Side-chain replacements in a minibinder against a Poribacteria DUF2007 protein

The target was the DUF2007 domain-containing protein from Poribacteria bacterium.

Target sequence: MPFCPDCRTTFQEDVLTCHKCHVDLLPDLAPAQVSEYVNWQIVCSVPNEVAGYILRSVLEDEGLQVYLHSHEMSFYGGIKGHPGKSEWGDIFVPADSVRHAQDCIKAYYDSLK

Starting binder sequence: QPIREEIRRLREELRELYRRIEEFLRRNGGSMSAAQRARLRELIKEFRRILYQLRRARRRAAQ

Predicted complex (target, then binder):
């Protein structure tokens, strides 16, 4: 069942947005992935699939738990993509990793200049 | 300056590899097979390896 990363409320499978927090819901994870115990927070958006895959890999190498969500999901969002989002996707990390993730993301983009 | 040349070389390699990953995704966008996913993971691992070499070189140059 999808859940809100802000308030941790679970919703029915066809719900896409938390009515309280106005954020996109995250997919439910298998018990082996233990998603119920993680307070996911958005740390950045990525402009395309390449940026998303690479940045997730960089953050995971730093020891961070990372979730990459694409707004370009034809299964959920239709052919034209998700309304109100201009970026390809978002990167989430556990709340206690936000500062670490932000530092890593800054260092990554600084390395590319 | 050897360290400055190393930094420039690593940046060029990183940029080239980024383009190769971008082209791979463009050619195989949509649904990817398990073999294509494995190939993508290999490309990303190489990108990370070069990125960390670049970070290390920049730290040495700053000292």
């Amino acid at each position: 069942m999808p859940f809100c990363p802000d308030c941790r409320t679970t919703f029915q499978e066809d719900v896409l947005t938390c009515h309280k927090c106005h954020v996109d819901l995250l997919p439910d994870l298998a018990p082996a992935q233990v998603s119920e115990y993680v307070n996911w927070q958005i740390v950045c958006s990525v402009p395309n699939e390449v940026a998303g895959y690479i940045l997730r890999s960089v953050l995971e190498d730093e020891g961070l738990q990372v979730y990459l969500h694409s707004h370009e999901m034809s299964f959920y969002g239709g052919i034209k993509g998700h309304p109100g989002k201009s970026e390809w996707g978002d990167i989430f990390v556990p709340a206690d990793s936000v500062r670490h993730a932000q530092d890593c993301i800054k260092a990554y983009y600084d390395s590319l200049k | 300056q050897p360290i400055r040349e190393e930094i420039r070389r690593l940046r060029e390699e990183l940029r080239e590899l980024y383009r190769r990953i971008e082209e791979f995704l463009r050619r195989n966008g949509g649904s990817m097979s398990a073999a294509q996913r494995a190939r993508l993971r290999e490309l990303i691992k190489e990108f990370r390896r070069i990125l960390y070499q670049l970070r290390r070189a920049r730290r040495r140059a700053a000292q």

All structures and outcomes described here were computed, and none was measured in the laboratory.

The L54Y variant, altered in the binder's second helix, was predicted to lose affinity relative to the starting design. Neither the leucine nor the tyrosine version could be placed reliably on the target, so no contacts could explain the difference. The starting design remained the template, meaning the best design so far and the basis for the next variant.

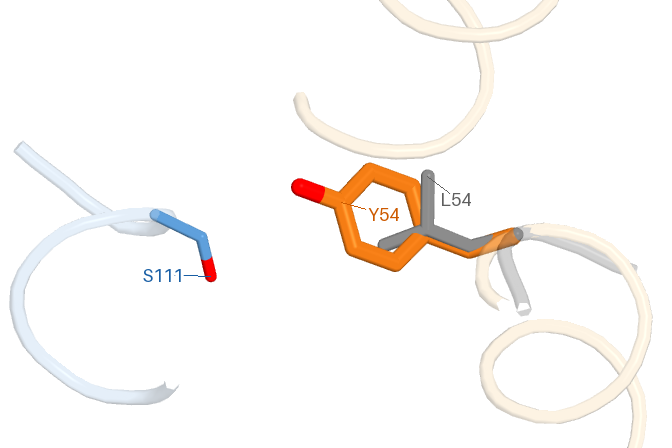
L54Y near target S111, with the old binder laid onto the new pose, the old side chain in gray, the new one in orange and target residues in blue. Here and below, any dashes link polar atoms that lie close in one sampled model; the discussion ignores those that don't recur across predictions.

For L25F, in the first helix, binding was expected to rise sharply. With leucine the binder had no well-defined placement, whereas with phenylalanine it settled on the target, and F25 lay against target K20, E49, V50 and Y53. The broad aromatic ring probably covered the valine, the tyrosine and the aliphatic parts of the charged side chains more fully than leucine could, giving the helix an anchor. This variant became the template.

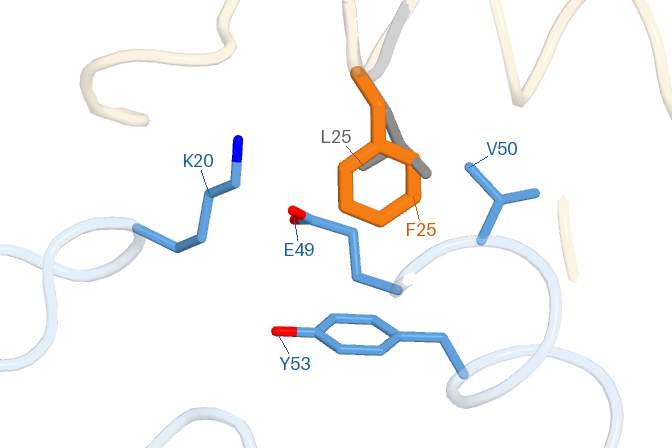
L25F with target K20, E49, V50 and Y53, the old binder being laid onto the new pose.

R58G, in the second helix, was predicted to bind worse than the template. The arginine had rested against target S111 and hydrogen-bonded to the backbone of D110, S111 and K113, at the end of the target chain. Glycine made no lasting contact, and binder R37 also lost touch with target C21. Removing the side chain probably released this edge of the interface, and the flexibility of glycine may have loosened the helix as well. R58 was retained.

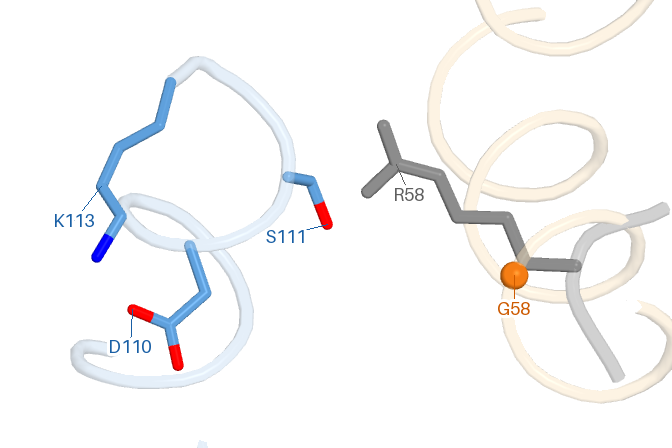
R58G with target D110, S111 and K113.

In the I44L variant, the modelled association with the target was stronger than in the template. Isoleucine at this second-helix position had touched target Y53 and I54, while leucine touched I54 and S57. Elsewhere, binder R11 gained a hydrogen bond to the backbone of target L112, and binder L14, F25 and S31 lost contact with target L112, K20 and H22, respectively. Leucine branches farther from the backbone and favors helices more than isoleucine does, so it may have seated the binder more comfortably against the target helix. The replacement was carried forward.

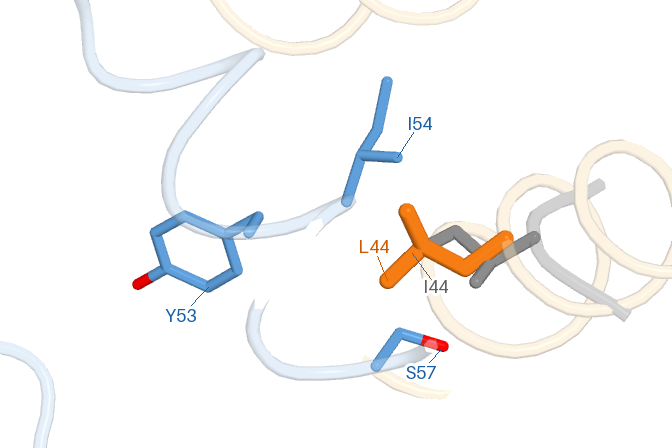
I44L with target Y53, I54 and S57.

Introduced together, R11K/F47Y produced a predicted gain in binding. In the first helix, R11 had hydrogen-bonded to the backbone of target L112 and K113, and lysine kept only the bond to K113. In the second helix, tyrosine leaned on target I54 as phenylalanine had. These contacts did not account for the gain, and neither replacement was tested alone, so neither could be given the credit. Both entered the template.

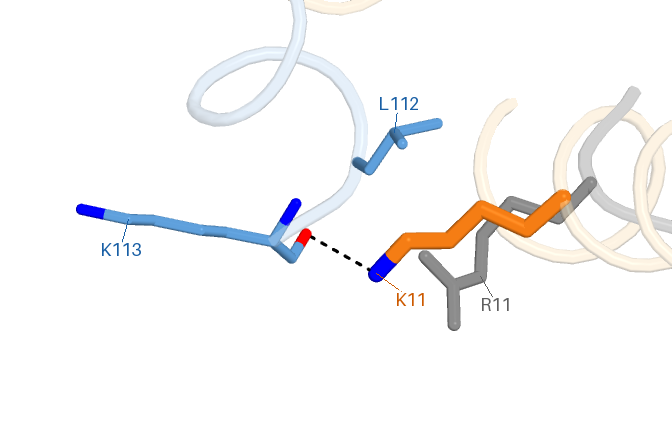
R11K, from the R11K/F47Y variant, with target L112 and K113.

According to the prediction, the I21L variant bound much as the template did. Both isomers sat against target V50 and I54 from the first helix, although binder L51 lost its contact with target V58 in the variant. This hydrophobic patch appeared to accept either branching pattern, and the template kept I21.

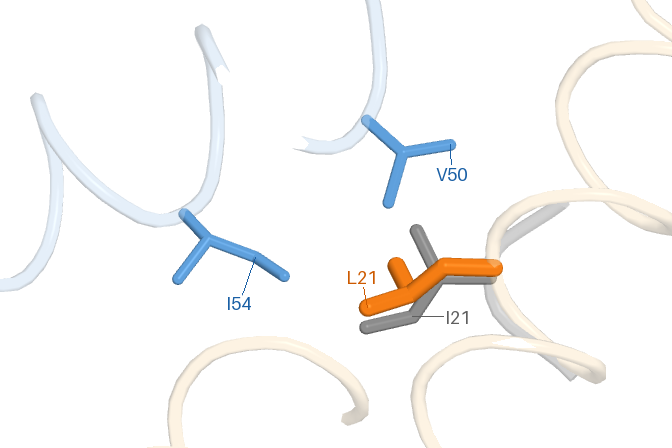
I21L with target V50 and I54.

The Q36A variant kept its predicted affinity. Neither glutamine nor alanine at this second-helix position engaged the target consistently, so shortening the side chain presumably took nothing from the interface. It was not adopted.

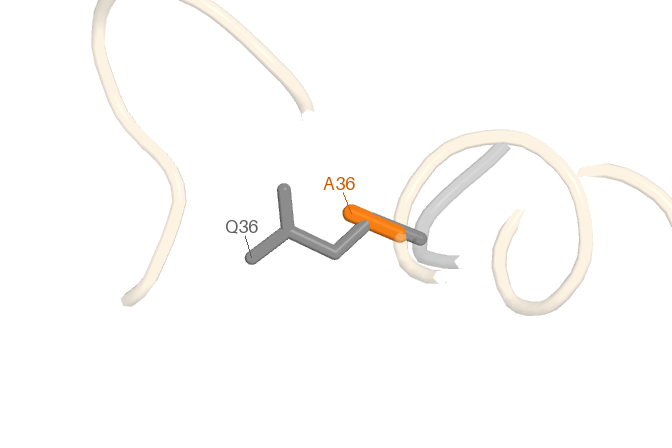
Q36A, with no target residue near enough to be drawn.

For R58K, binding was expected to hold. In the current template, the arginine touched target S111 and hydrogen-bonded to the backbone of K113, while lysine bonded to the backbone of D110, S111 and K113. Backbone carbonyls at the end of a helix are natural partners for a long, positively charged side chain, and lysine seemed to serve where glycine had not. The additional bonds brought no predicted advantage, and R58 stayed.

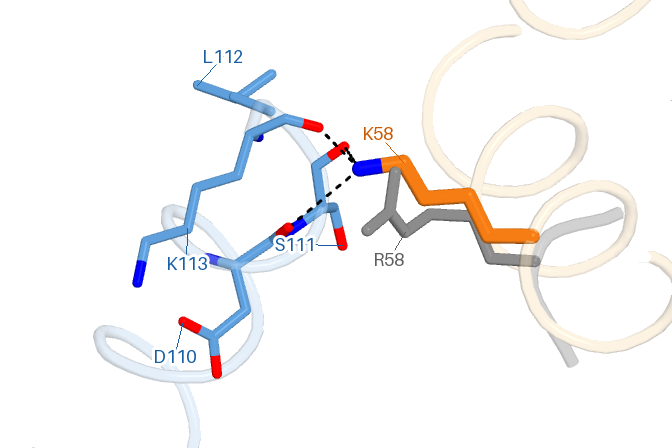
R58K with target D110, S111, L112 and K113.

L44G was predicted to bind far worse than the template. Leucine had by then been in contact with target Y53, I54 and S57, and with glycine the binder as a whole no longer had a reliable placement. The replacement probably left a cavity in the middle of the hydrophobic interface while also destabilizing the second helix. Isoleucine and leucine had both supported a defined complex, which suggested a need for nonpolar bulk here. L44 was retained.

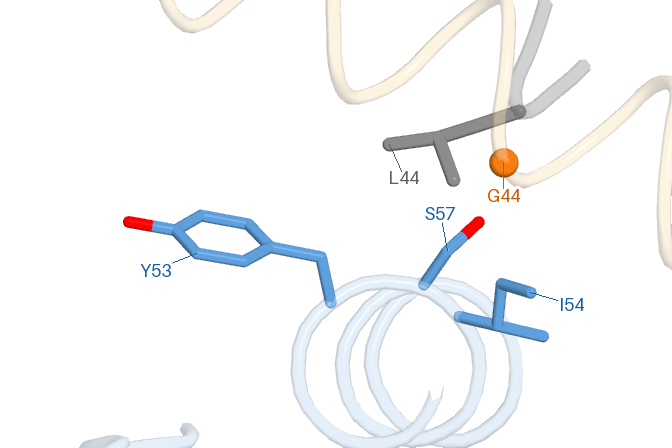
L44G with target Y53, I54 and S57.

In the Y18E variant, the modelled association was about as strong as in the template. Tyrosine in the first helix had hydrogen-bonded to target N48 and covered V50 and I54, whereas glutamate only grazed the latter two. Binder Y47 gained a hydrogen bond to target Y108, and binder Y52 lost one to target D61. The new bond may have offered some compensation, but the contacts did not fully explain why the ring was dispensable. The template kept Y18.

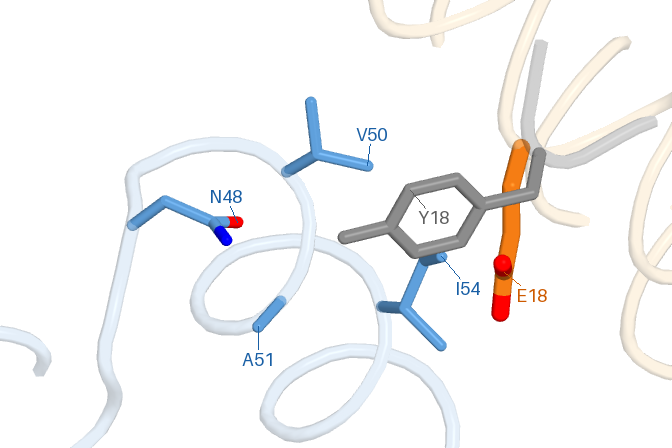
Y18E with target N48, V50, A51 and I54.

Introduced into the loop between the binder's helices, G30K produced no net change in predicted binding. Glycine had made no regular contact with the target, and lysine merely brushed target E72. The charges were complementary, but so marginal an encounter probably contributed little. The replacement was not carried forward.

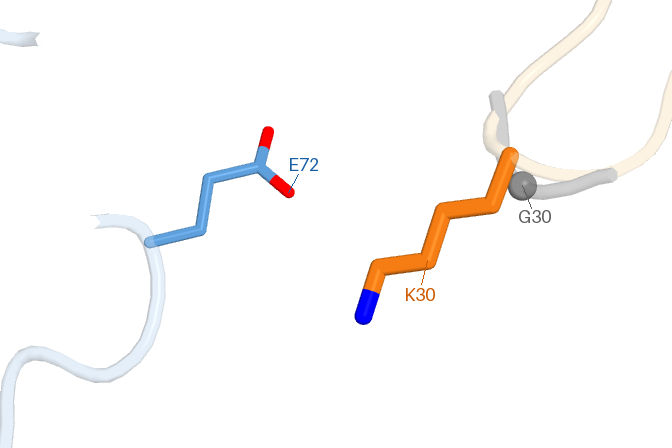
G30K with target E72.

According to the prediction, the R41D variant bound no differently from the template. This second-helix position had no persistent partner on the target with either residue, which probably explained why even a charge reversal was tolerated. R41 remained.

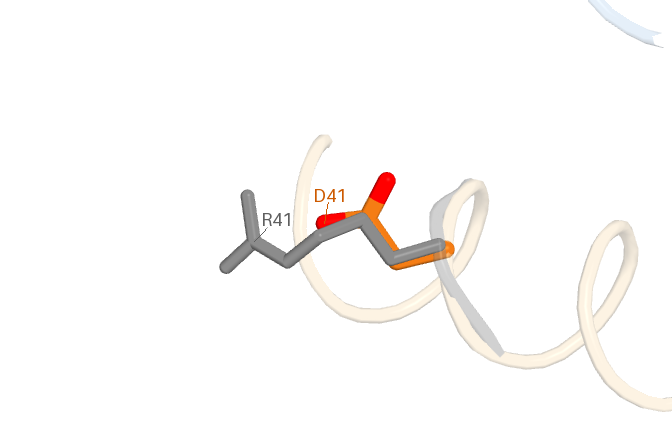
R41D, with no target residue near enough to be drawn.

The E22A variant likewise retained its predicted affinity. Glutamate in the first helix had lain against target V50, which the shorter alanine scarcely reached. A charged side chain beside a valine was probably a minor contributor, particularly as binder Y18, I21 and F25 also covered that residue in the template. The template was left unchanged.

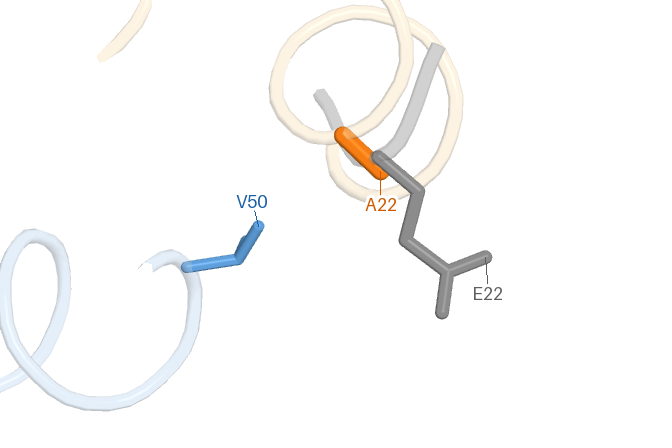
E22A with target V50.

For R58Y, the expectation was that binding would hold. Tyrosine reproduced both contacts of the arginine, resting against target S111 and hydrogen-bonding to the backbone of K113. A positive charge therefore seemed unnecessary. Taken with the lysine and glycine variants, the result suggested that the position needed a side chain large enough to reach the target's chain end and able to hydrogen-bond there. Arginine was kept.

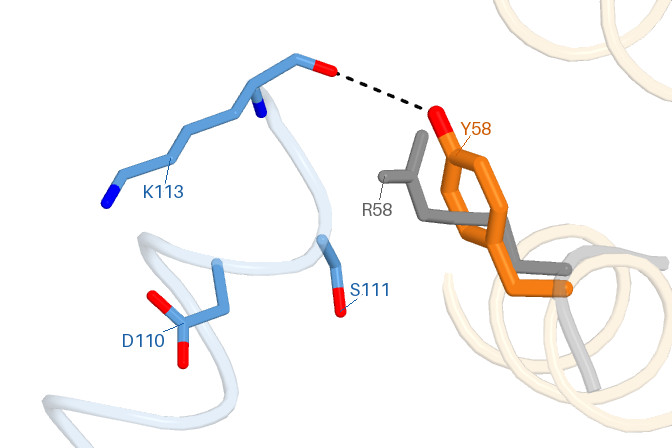
R58Y with target D110, S111 and K113.

I21L/A38R was predicted to be equivalent to the template. Leucine again took over the contacts of isoleucine with target V50 and I54, and binder L51 again parted from target V58. Position 38, in the second helix, formed no steady contact as alanine or as arginine. The pair thus behaved like I21L alone, implying that the arginine added little, and neither replacement was adopted.

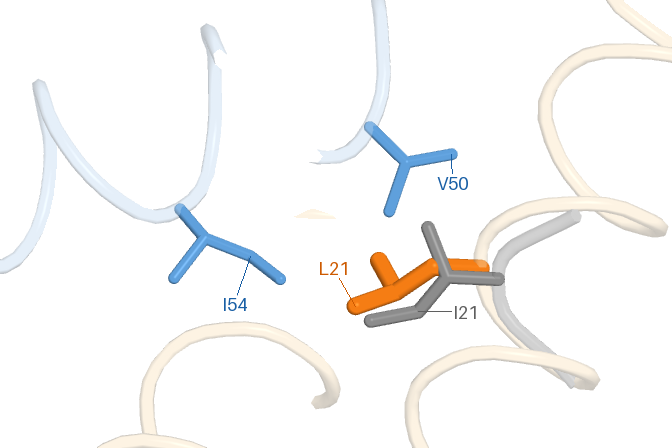
I21L, from the I21L/A38R variant, with target V50 and I54.

In the K11W variant, the computed strength of binding was close to that of the template. The lysine's hydrogen bond to the backbone of target K113 gave way to contact between tryptophan and target L112. Binder L51 lost its contact with target V58, binder R55 its salt bridge with target E62, and binder R58 its contact with target S111. Burial of the large ring against leucine may have offset these losses. K11 stayed in the template.

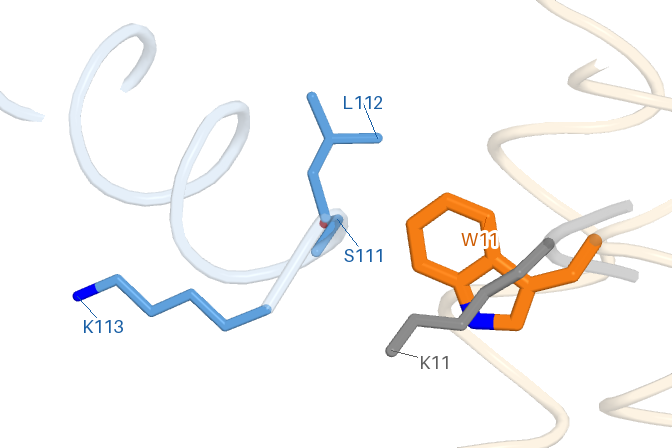
K11W with target S111, L112 and K113.

Introduced together, G30K/K45R left predicted binding essentially unchanged. The loop lysine this time formed a salt bridge with target E72, where glycine had had no partner, while position 45 in the second helix made no sustained contact as lysine or arginine. A salt bridge at the rim of an interface competes with water, which may explain its lack of effect. Neither replacement was carried forward.

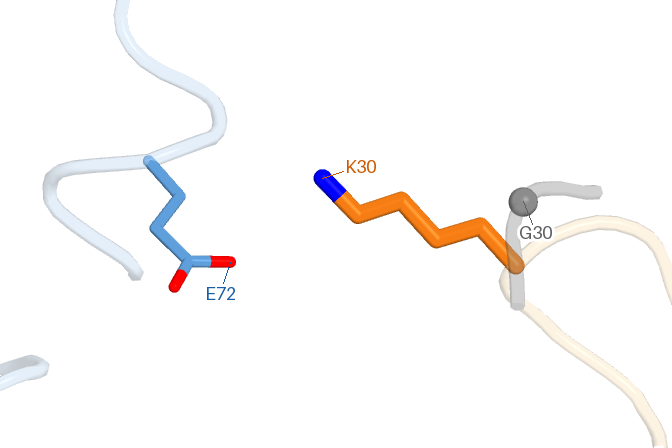
G30K, from the G30K/K45R variant, with target E72.

The best design overall was therefore the template carrying R11K/L25F/I44L/F47Y. It was predicted to bind far better than the starting design and, unlike it, had a confidently modelled interface.

Final binder sequence: QPIREEIRRLKEELRELYRRIEEFFRRNGGSMSAAQRARLRELLKEYRRILYQLRRARRRAAQ

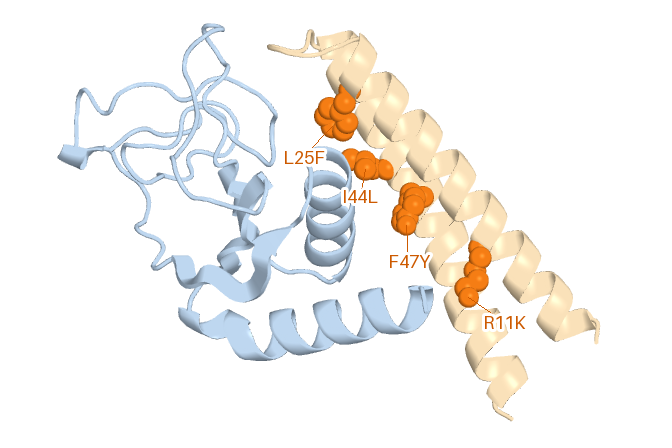
The whole final complex, with the target in pale blue, the binder in pale orange and the side chains that differ from the start as orange spheres.

Overall, the predictions favored a binder that covered the hydrophobic helical face formed by target V50, Y53 and I54. The clearest preferences were for an aromatic ring at binder position 25 and a bulky aliphatic side chain at 44, with leucine ahead of isoleucine. Position 21 accepted either isomer. Binder L40, Y47 and L51 extended the packing to target Y53, I54, and V58 with Y108, respectively, although their individual contributions were not isolated.

Beside this patch, binder R48 and Y52 engaged target D61, and binder R55 paired with target E62, but these positions were never varied. At the target's chain end, the predictions favored a large, hydrogen-bonding side chain at binder position 58, whether arginine, lysine or tyrosine, and accepted lysine or tryptophan at 11. The replacements tried at binder positions 18, 22, 30, 36, 38, 41 and 45 made little predicted difference. What the predictions disfavored was glycine at 58 and especially at 44, along with tyrosine at 54, which was tested only in the starting design.